Side-chain swaps in a nanobody against a Leptospira coiled-coil protein

The nanobody covers a patch of helices and adjoining loops near the N-terminus of its target, the myotonic dystrophy protein kinase coiled coil domain-containing protein from Leptospira. All structures here are computer models, and every binding outcome is a prediction drawn from them.

Target sequence: MNRERRGYPHEFKIESVKRYLENGRRAKYTADELGIPESTLREWRDKYMTEIKKETSPVTVKQGKKEFESILKEKEKRIQQLEEEVQILKKSIGIFTKDSRQK

Starting nanobody: QVQLQESGGGLVQPGGSLRLSCAASGSSFSINLMGWYRQAPGKQREQVATIYANGSTKYADSVKGRFTISRDNAKNTVYLQMNSLKPEDTAVYYCNAMVVFSDGSAVYSWGQGTQVTVSS

The predicted pose of the binder on its target:
Amino acid sequence: MNRERRGYPHEFKIESVKRYLENGRRAKYTADELGIPESTLREWRDKYMTEIKKETSPVTVKQGKKEFESILKEKEKRIQQLEEEVQILKKSIGIFTKDSRQK
Amino acid sequence: QVQLQESGGGLVQPGGSLRLSCAASGSSFSINLMGWYRQAPGKQREQVATIYANGSTKYADSVKGRFTISRDNAKNTVYLQMNSLKPEDTAVYYCNAMVVFSDGSAVYSWGQGTQVTVSS
Repeated sequence: MNRERRGYPHEFKIESVKRYLENGRRAKYTADELGIPESTLREWRDKYMTEIKKETSPVTVKQGKKEFESILKEKEKRIQQLEEEVQILKKSIGIFTKDSRQK
Repeated sequence: QVQLQESGGGLVQPGGSLRLSCAASGSSFSINLMGWYRQAPGKQREQVATIYANGSTKYADSVKGRFTISRDNAKNTVYLQMNSLKPEDTAVYYCNAMVVFSDGSAVYSWGQGTQVTVSS
């Protein structure tokens, strides 16, 4: 599904519409600036304008940072969990090795 | 595949200047835009300067009037002239480009980064 969007990254499409707004909504000029067809820029404008309005809200910026920090903490906890499991397995291998040598 | 190679970073005193270069190499590609980003320790990567296909430019407010981006399309190379450097300009500077391949696909390509340190 996403590969049908002319092969450009989502972040470029968003930045293109932001640039259009910065340029005073000049679609032809902005498309030429970005090296894309004007119709493509207008398609992205129509598709992504709502997302951009949410993204520029100060509340939305703070919420995005908070969510990212939460994901990092969850992944850090998972890494710690896996490291503990590795240590348990290493200890178990040591016990088996000791037992095998005695037998 | 396209490789971006930065050069020109280093240690410089406050008020000094550096010129960064970034050359794109590879086959069967074109570049719609090129630019520079930077990341200081503990901070998010931020846009510094961008030069577009038509030659227009965009700068971060913190560097306007001090930094100048330019492009040599024949060499697929972008330059960043950094004047009146301040300690807060200390960061790893990354070159970036929107690369379009002959099959119509496009990606952002990034260099490995070059350290710029401004310290007395």

Numbering runs sequentially along each chain, with no antibody scheme. Swaps are always in the binder, and each mutant is compared with the current lead, initially the starting nanobody.

What happens with histidine in place of Ser56 and asparagine in place of Ala106? In CDR2, Ser56 hydrogen-bonds to target Glu33, while Ala106 in CDR3 lies against target Tyr8 and makes a backbone hydrogen bond with Gly7. The mutant is a poorer predicted binder. His56 keeps its bond and adds contact with target Tyr29, but the backbone bond of Asn106 moves to target Glu4. CDR3 may be displaced, though neither swap is tested alone.

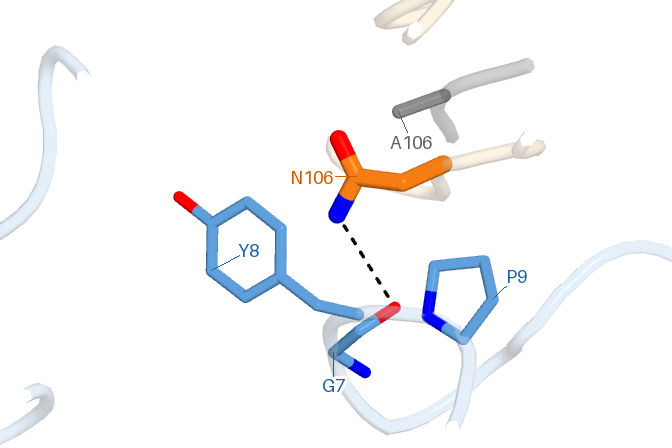
Asparagine in place of Ala106 near target Gly7, Tyr8 and Pro9, with the old side chain gray, the new one orange and target residues blue. The close-ups each come from a single predicted structure, whose polar contacts are dashed; the text follows the consensus of the predictions, so the two can differ.

How does arginine fare in place of Tyr52, a CDR2 residue resting against target Arg19, Glu33 and Leu34? It is predicted to impair binding severely, and the model finds no reliable docking. Losing the flat ring and bringing a positive charge near Arg19 may both contribute.

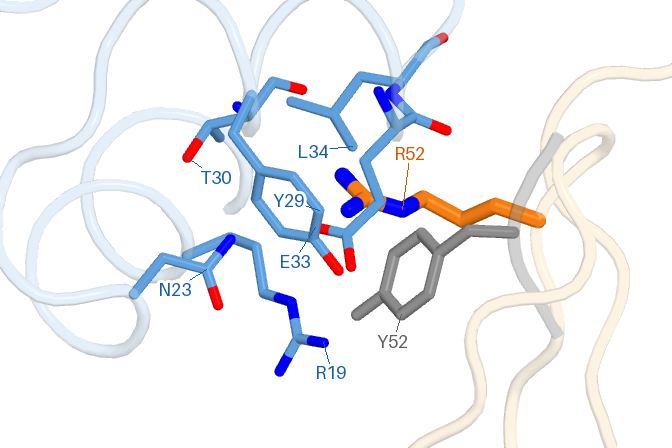
Arginine in place of Tyr52, overlaid on the earlier pose, with target Arg19, Glu33 and Leu34.

What about threonine in place of Val100, which only grazes target Tyr8 from CDR3? This mutant comes out ahead in the prediction and becomes the current lead. Thr100 is just as lightly engaged, so the contacts offer no explanation, although a hydroxyl may suit this exposed edge.

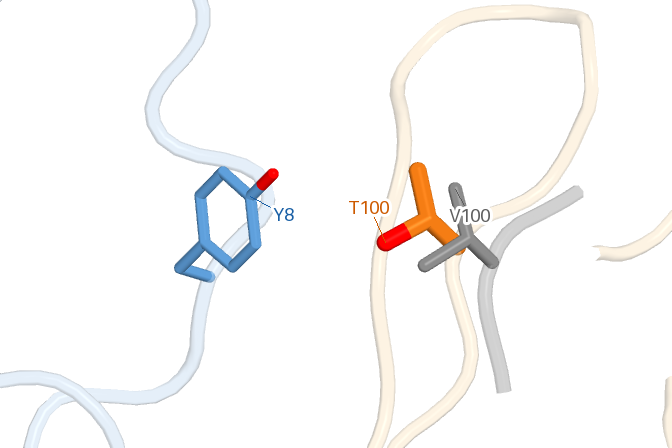
Threonine in place of Val100 beside target Tyr8.

Can phenylalanine serve in place of Asn32, which hydrogen-bonds from CDR1 to the backbone of target Leu34 and Gly35? The mutant is far inferior by the score. The ring meets target Tyr8 but cannot form those bonds, which probably anchor CDR1.

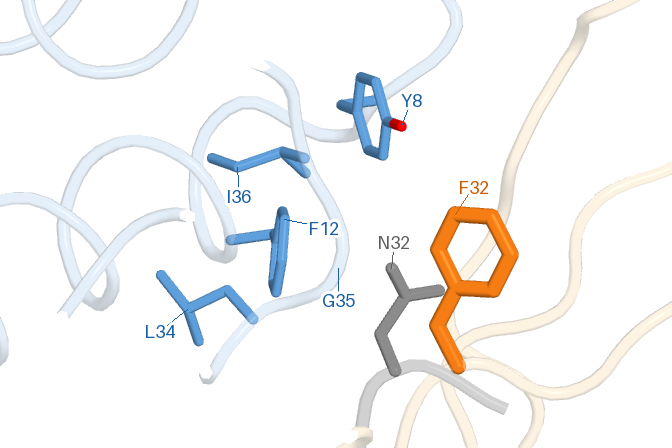
Phenylalanine in place of Asn32 among target Tyr8, Leu34 and Gly35.

What follows from phenylalanine in place of Tyr52 together with valine in place of Thr100? Tyr52 lies on target Arg19, Glu33 and Leu34, and Thr100 brushes Tyr8. The pair comes out behind in the prediction. Phe52 keeps the same partners and Val100 settles against Tyr8. Undoing the earlier threonine gain could be explanation enough, leaving the value of the tyrosine hydroxyl unsettled.

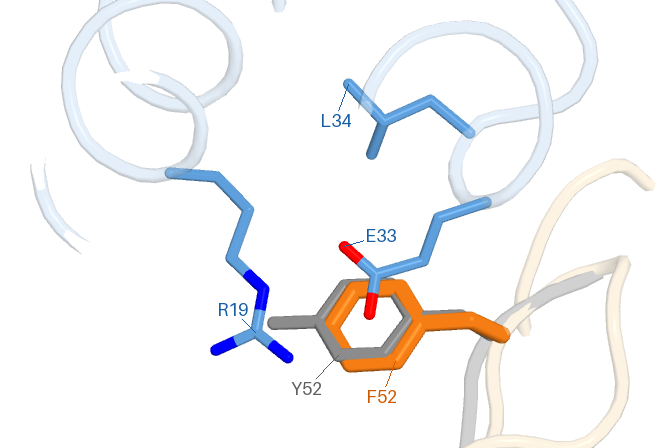
Phenylalanine in place of Tyr52 with target Arg19, Glu33 and Leu34.

How does CDR3 respond to isoleucine in place of Met98 and alanine in place of Tyr108? Met98 touches target Tyr8, Pro9 and Phe12, and Tyr108 covers Pro9, Glu11 and Phe12. The swaps are predicted to impair binding. Ile98 retains only Phe12 and Ala108 only Pro9, so thinner coverage of this largely hydrophobic patch is the likely cost.

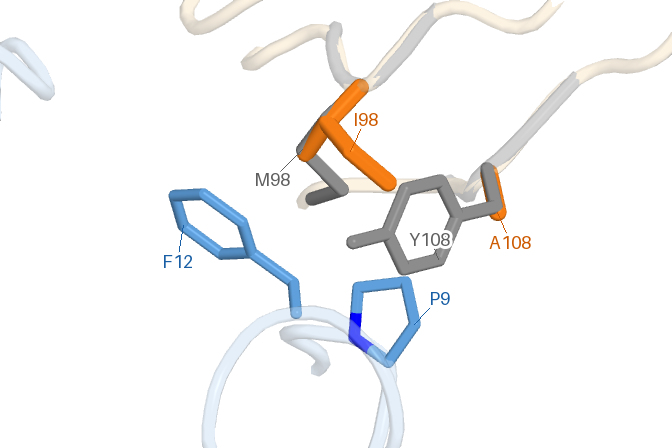
Isoleucine in place of Met98 and alanine in place of Tyr108 near target Pro9 and Phe12, with the old binder overlaid on the new pose.

What comes of asparagine in place of Ser105 and glycine in place of Ala106? Ser105 skims target Gly7, while Ala106 bonds to the Gly7 backbone and touches Tyr8. The mutant is a better predicted binder, and both swaps are kept. Asn105 brushes target Arg6 and Gly7, Gly106 keeps the backbone bond, and binder Thr100 now hydrogen-bonds to Tyr8. Glycine may let the loop resettle, but the credit cannot be divided.

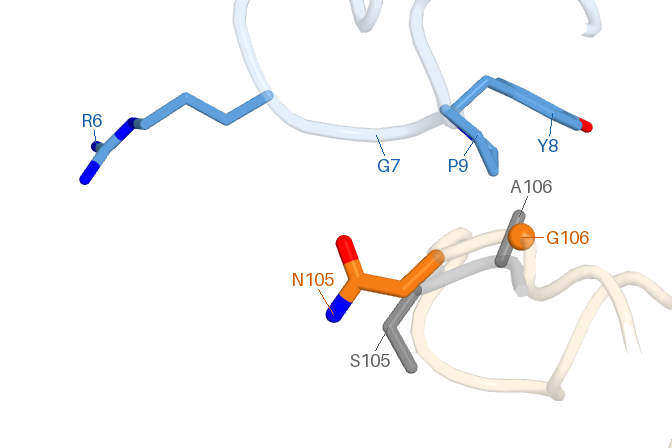
Asparagine in place of Ser105 and glycine in place of Ala106 along target Arg6, Gly7, Tyr8 and Pro9.

What is the effect of arginine in place of Ala53 with threonine in place of Val107? Ala53 in CDR2 shares a backbone hydrogen bond with target Glu33, and Val107 in CDR3 hardly reaches Pro9. The pair is superior by the score and joins the current lead. Arg53 preserves the bond and adds contact with target Gly35, while Thr107 stays peripheral. The longer side chain may help, as may its charge near an acidic helix end.

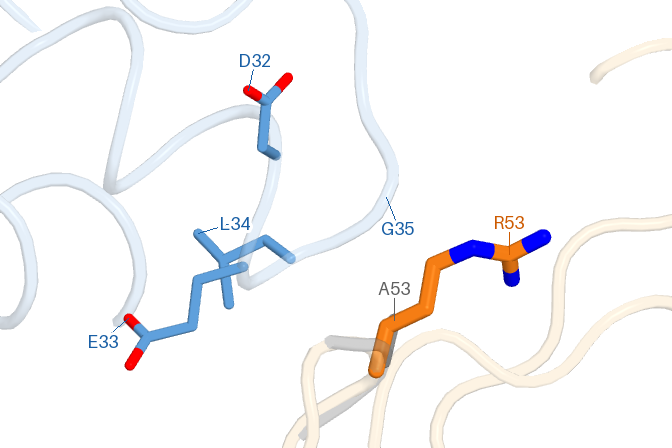
Arginine in place of Ala53 beside target Asp32, Glu33, Leu34 and Gly35.

What if alanine stands in place of Leu33, a CDR1 residue in faint contact with target Phe12 and Leu34? The swap is predicted to improve binding and is carried forward. Binder Asn32 now meets Phe12, Asn54 gains a backbone bond with target Glu33, and Lys58 lies against Glu22. Meanwhile Asn32 loses its bond to Gly35, and Met98 leaves Tyr8 and Pro9. Less bulk perhaps lets the neighbors seat better.

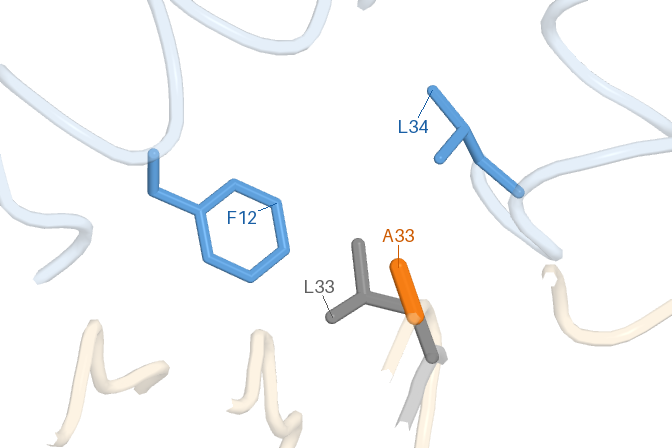
Alanine in place of Leu33 near target Phe12 and Leu34.

How does arginine in place of Tyr52 combine with valine in place of Met98? The tyrosine sits on target Arg19, Glu33 and Leu34, and the methionine now on Phe12 and Glu15. The mutant falls far behind in the prediction, with no dependable binding geometry. Arg52 alone has a similar effect, so little can be learned about valine.

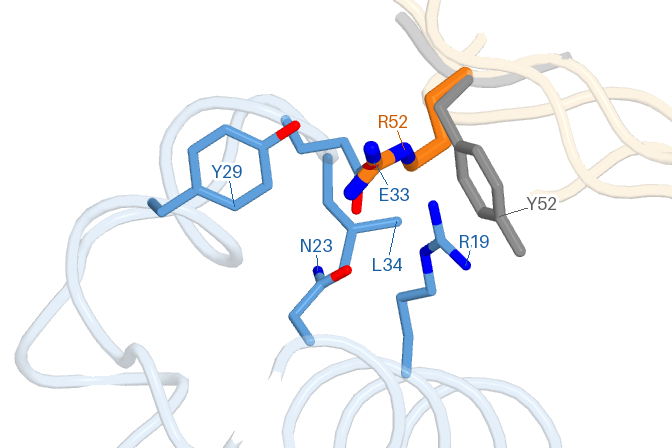
Arginine in place of Tyr52, overlaid on the earlier pose, with target Arg19, Glu33 and Leu34.

What does aspartate do in place of Gly106, which by now only skirts target Gly7, Tyr8 and Pro9? It gives a much poorer predicted binder. Asp106 meets target Phe12, while binder Thr100 loses its bond to Tyr8 and Tyr108 leaves Pro9. A charged side chain beside this aromatic patch probably disturbs the loop.

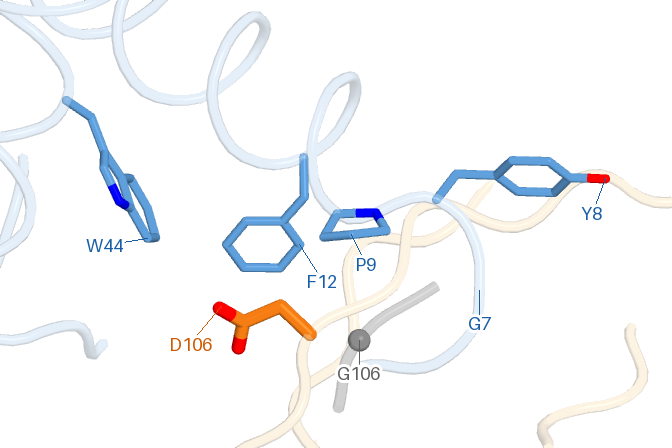
Aspartate in place of Gly106 among target Gly7, Tyr8, Pro9 and Phe12.

What changes with serine in place of Thr100, which hydrogen-bonds to target Tyr8? The mutant is about level by the score, and threonine stays. Serine makes the same bond, suggesting that the hydroxyl matters more than the methyl group.

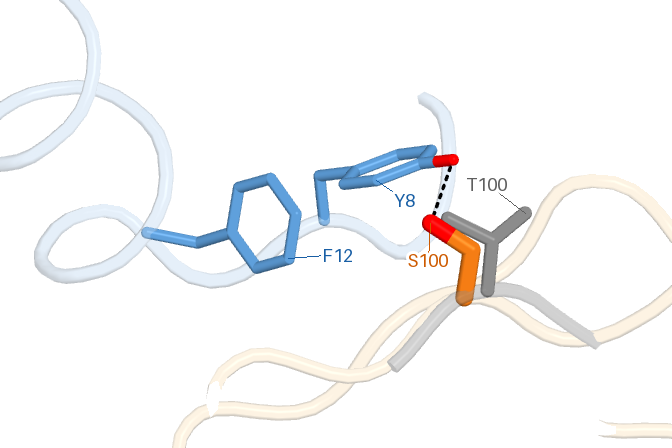
Serine in place of Thr100 near target Tyr8 and Phe12.

And valine in place of Thr107, which lightly touches target Pro9 and Phe12? Predicted binding is essentially unchanged, so the current lead stands. Valine is equally marginal, which points to Arg53 as the likelier source of the gain it shared with Thr107.

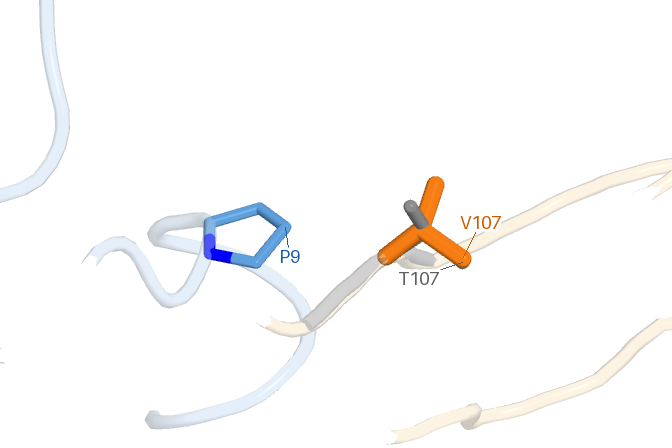
Valine in place of Thr107 near target Pro9.

What results from alanine in place of Arg53 and isoleucine in place of Met98? Arg53 bonds to the backbone of target Glu33 and rests on Leu34, while Met98 spans Phe12 and Glu15. The pair is predicted to impair binding greatly. Ala53 keeps the bond but loses Leu34, Ile98 trades Glu15 for Pro9, and binder Lys58 no longer lies against Glu22. Shorter reach at either position could be responsible.

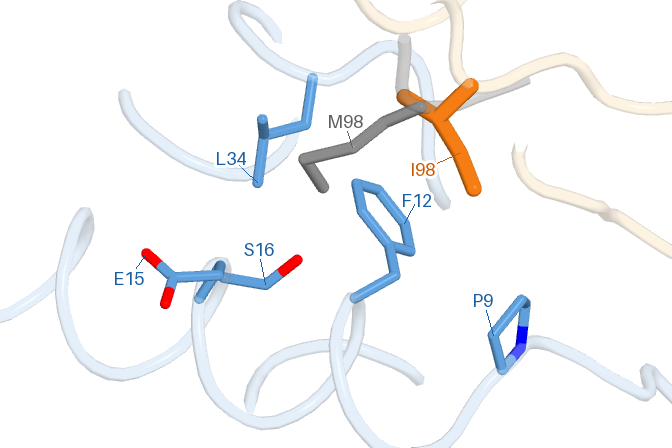
Isoleucine in place of Met98 with target Pro9, Phe12 and Glu15.

How about lysine in place of Tyr52 and aspartate in place of Tyr108? The first ring covers target Arg19, Glu33 and Leu34, and the second Pro9, Glu11, Phe12 and Glu15. This mutant is far inferior by the score and cannot be placed with confidence. Each swap removes a ring and plausibly sets like charges together, lysine by Arg19 and aspartate by Glu11 and Glu15.

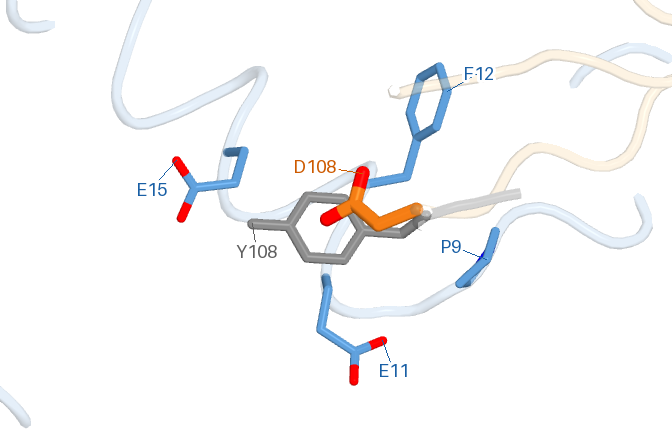
Aspartate in place of Tyr108, overlaid on the earlier pose, with target Pro9, Glu11, Phe12 and Glu15.

What happens with alanine in place of Thr57 and aspartate in place of Asn105? Thr57 in CDR2 grazes target Arg19, and Asn105 grazes Arg6 and Gly7. The prediction is roughly a tie, and neither swap is kept. Ala57 has no lasting contact, while Asp105 meets Arg6 and hydrogen-bonds to the Gly7 backbone. These rim contacts may be worth little, or the swaps may offset each other.

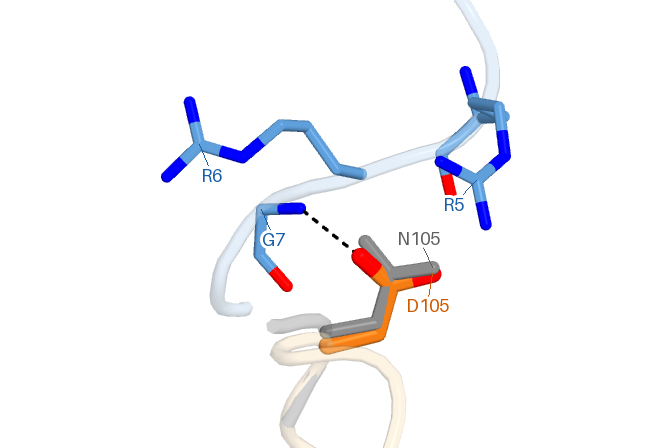
Aspartate in place of Asn105 beside target Arg5, Arg6 and Gly7.

The best design overall carries Ala33, Arg53, Thr100, Asn105, Gly106 and Thr107. It is a far better predicted binder than the starting nanobody, and its interface is modelled with confidence.

Final nanobody: QVQLQESGGGLVQPGGSLRLSCAASGSSFSINAMGWYRQAPGKQREQVATIYRNGSTKYADSVKGRFTISRDNAKNTVYLQMNSLKPEDTAVYYCNAMVTFSDGNGTYSWGQGTQVTVSS

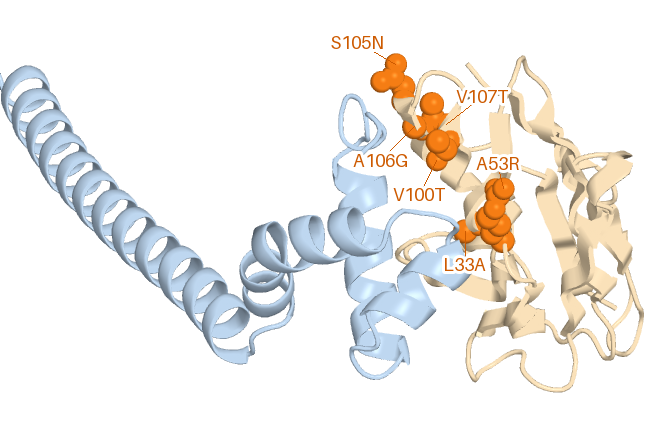
The whole final complex, with the target pale blue, the binder pale orange and side chains that differ from the start as orange spheres.

Around target Glu33 and Leu34, the predictions favor an aromatic ring at binder position 52, a small hydrogen-bonding side chain such as Asn32, little bulk at position 33 and probably arginine at 53. Binder Asn54 and Ser56 add hydrogen bonds to Glu33, and Lys58 forms a salt bridge with target Glu22, though none of these three is tested alone.

Around target Tyr8, Pro9 and Phe12, they favor a small hydroxyl side chain at binder position 100 and glycine at 106. They also favor keeping the long, flexible Met98 and the aromatic Tyr108, although that evidence comes from paired swaps. Positions 57, 105 and 107 appear more tolerant. The predictions argue against a positive charge replacing the ring at 52, a bulky aromatic at 32 and aspartate at 106, and less directly against an acid at 108.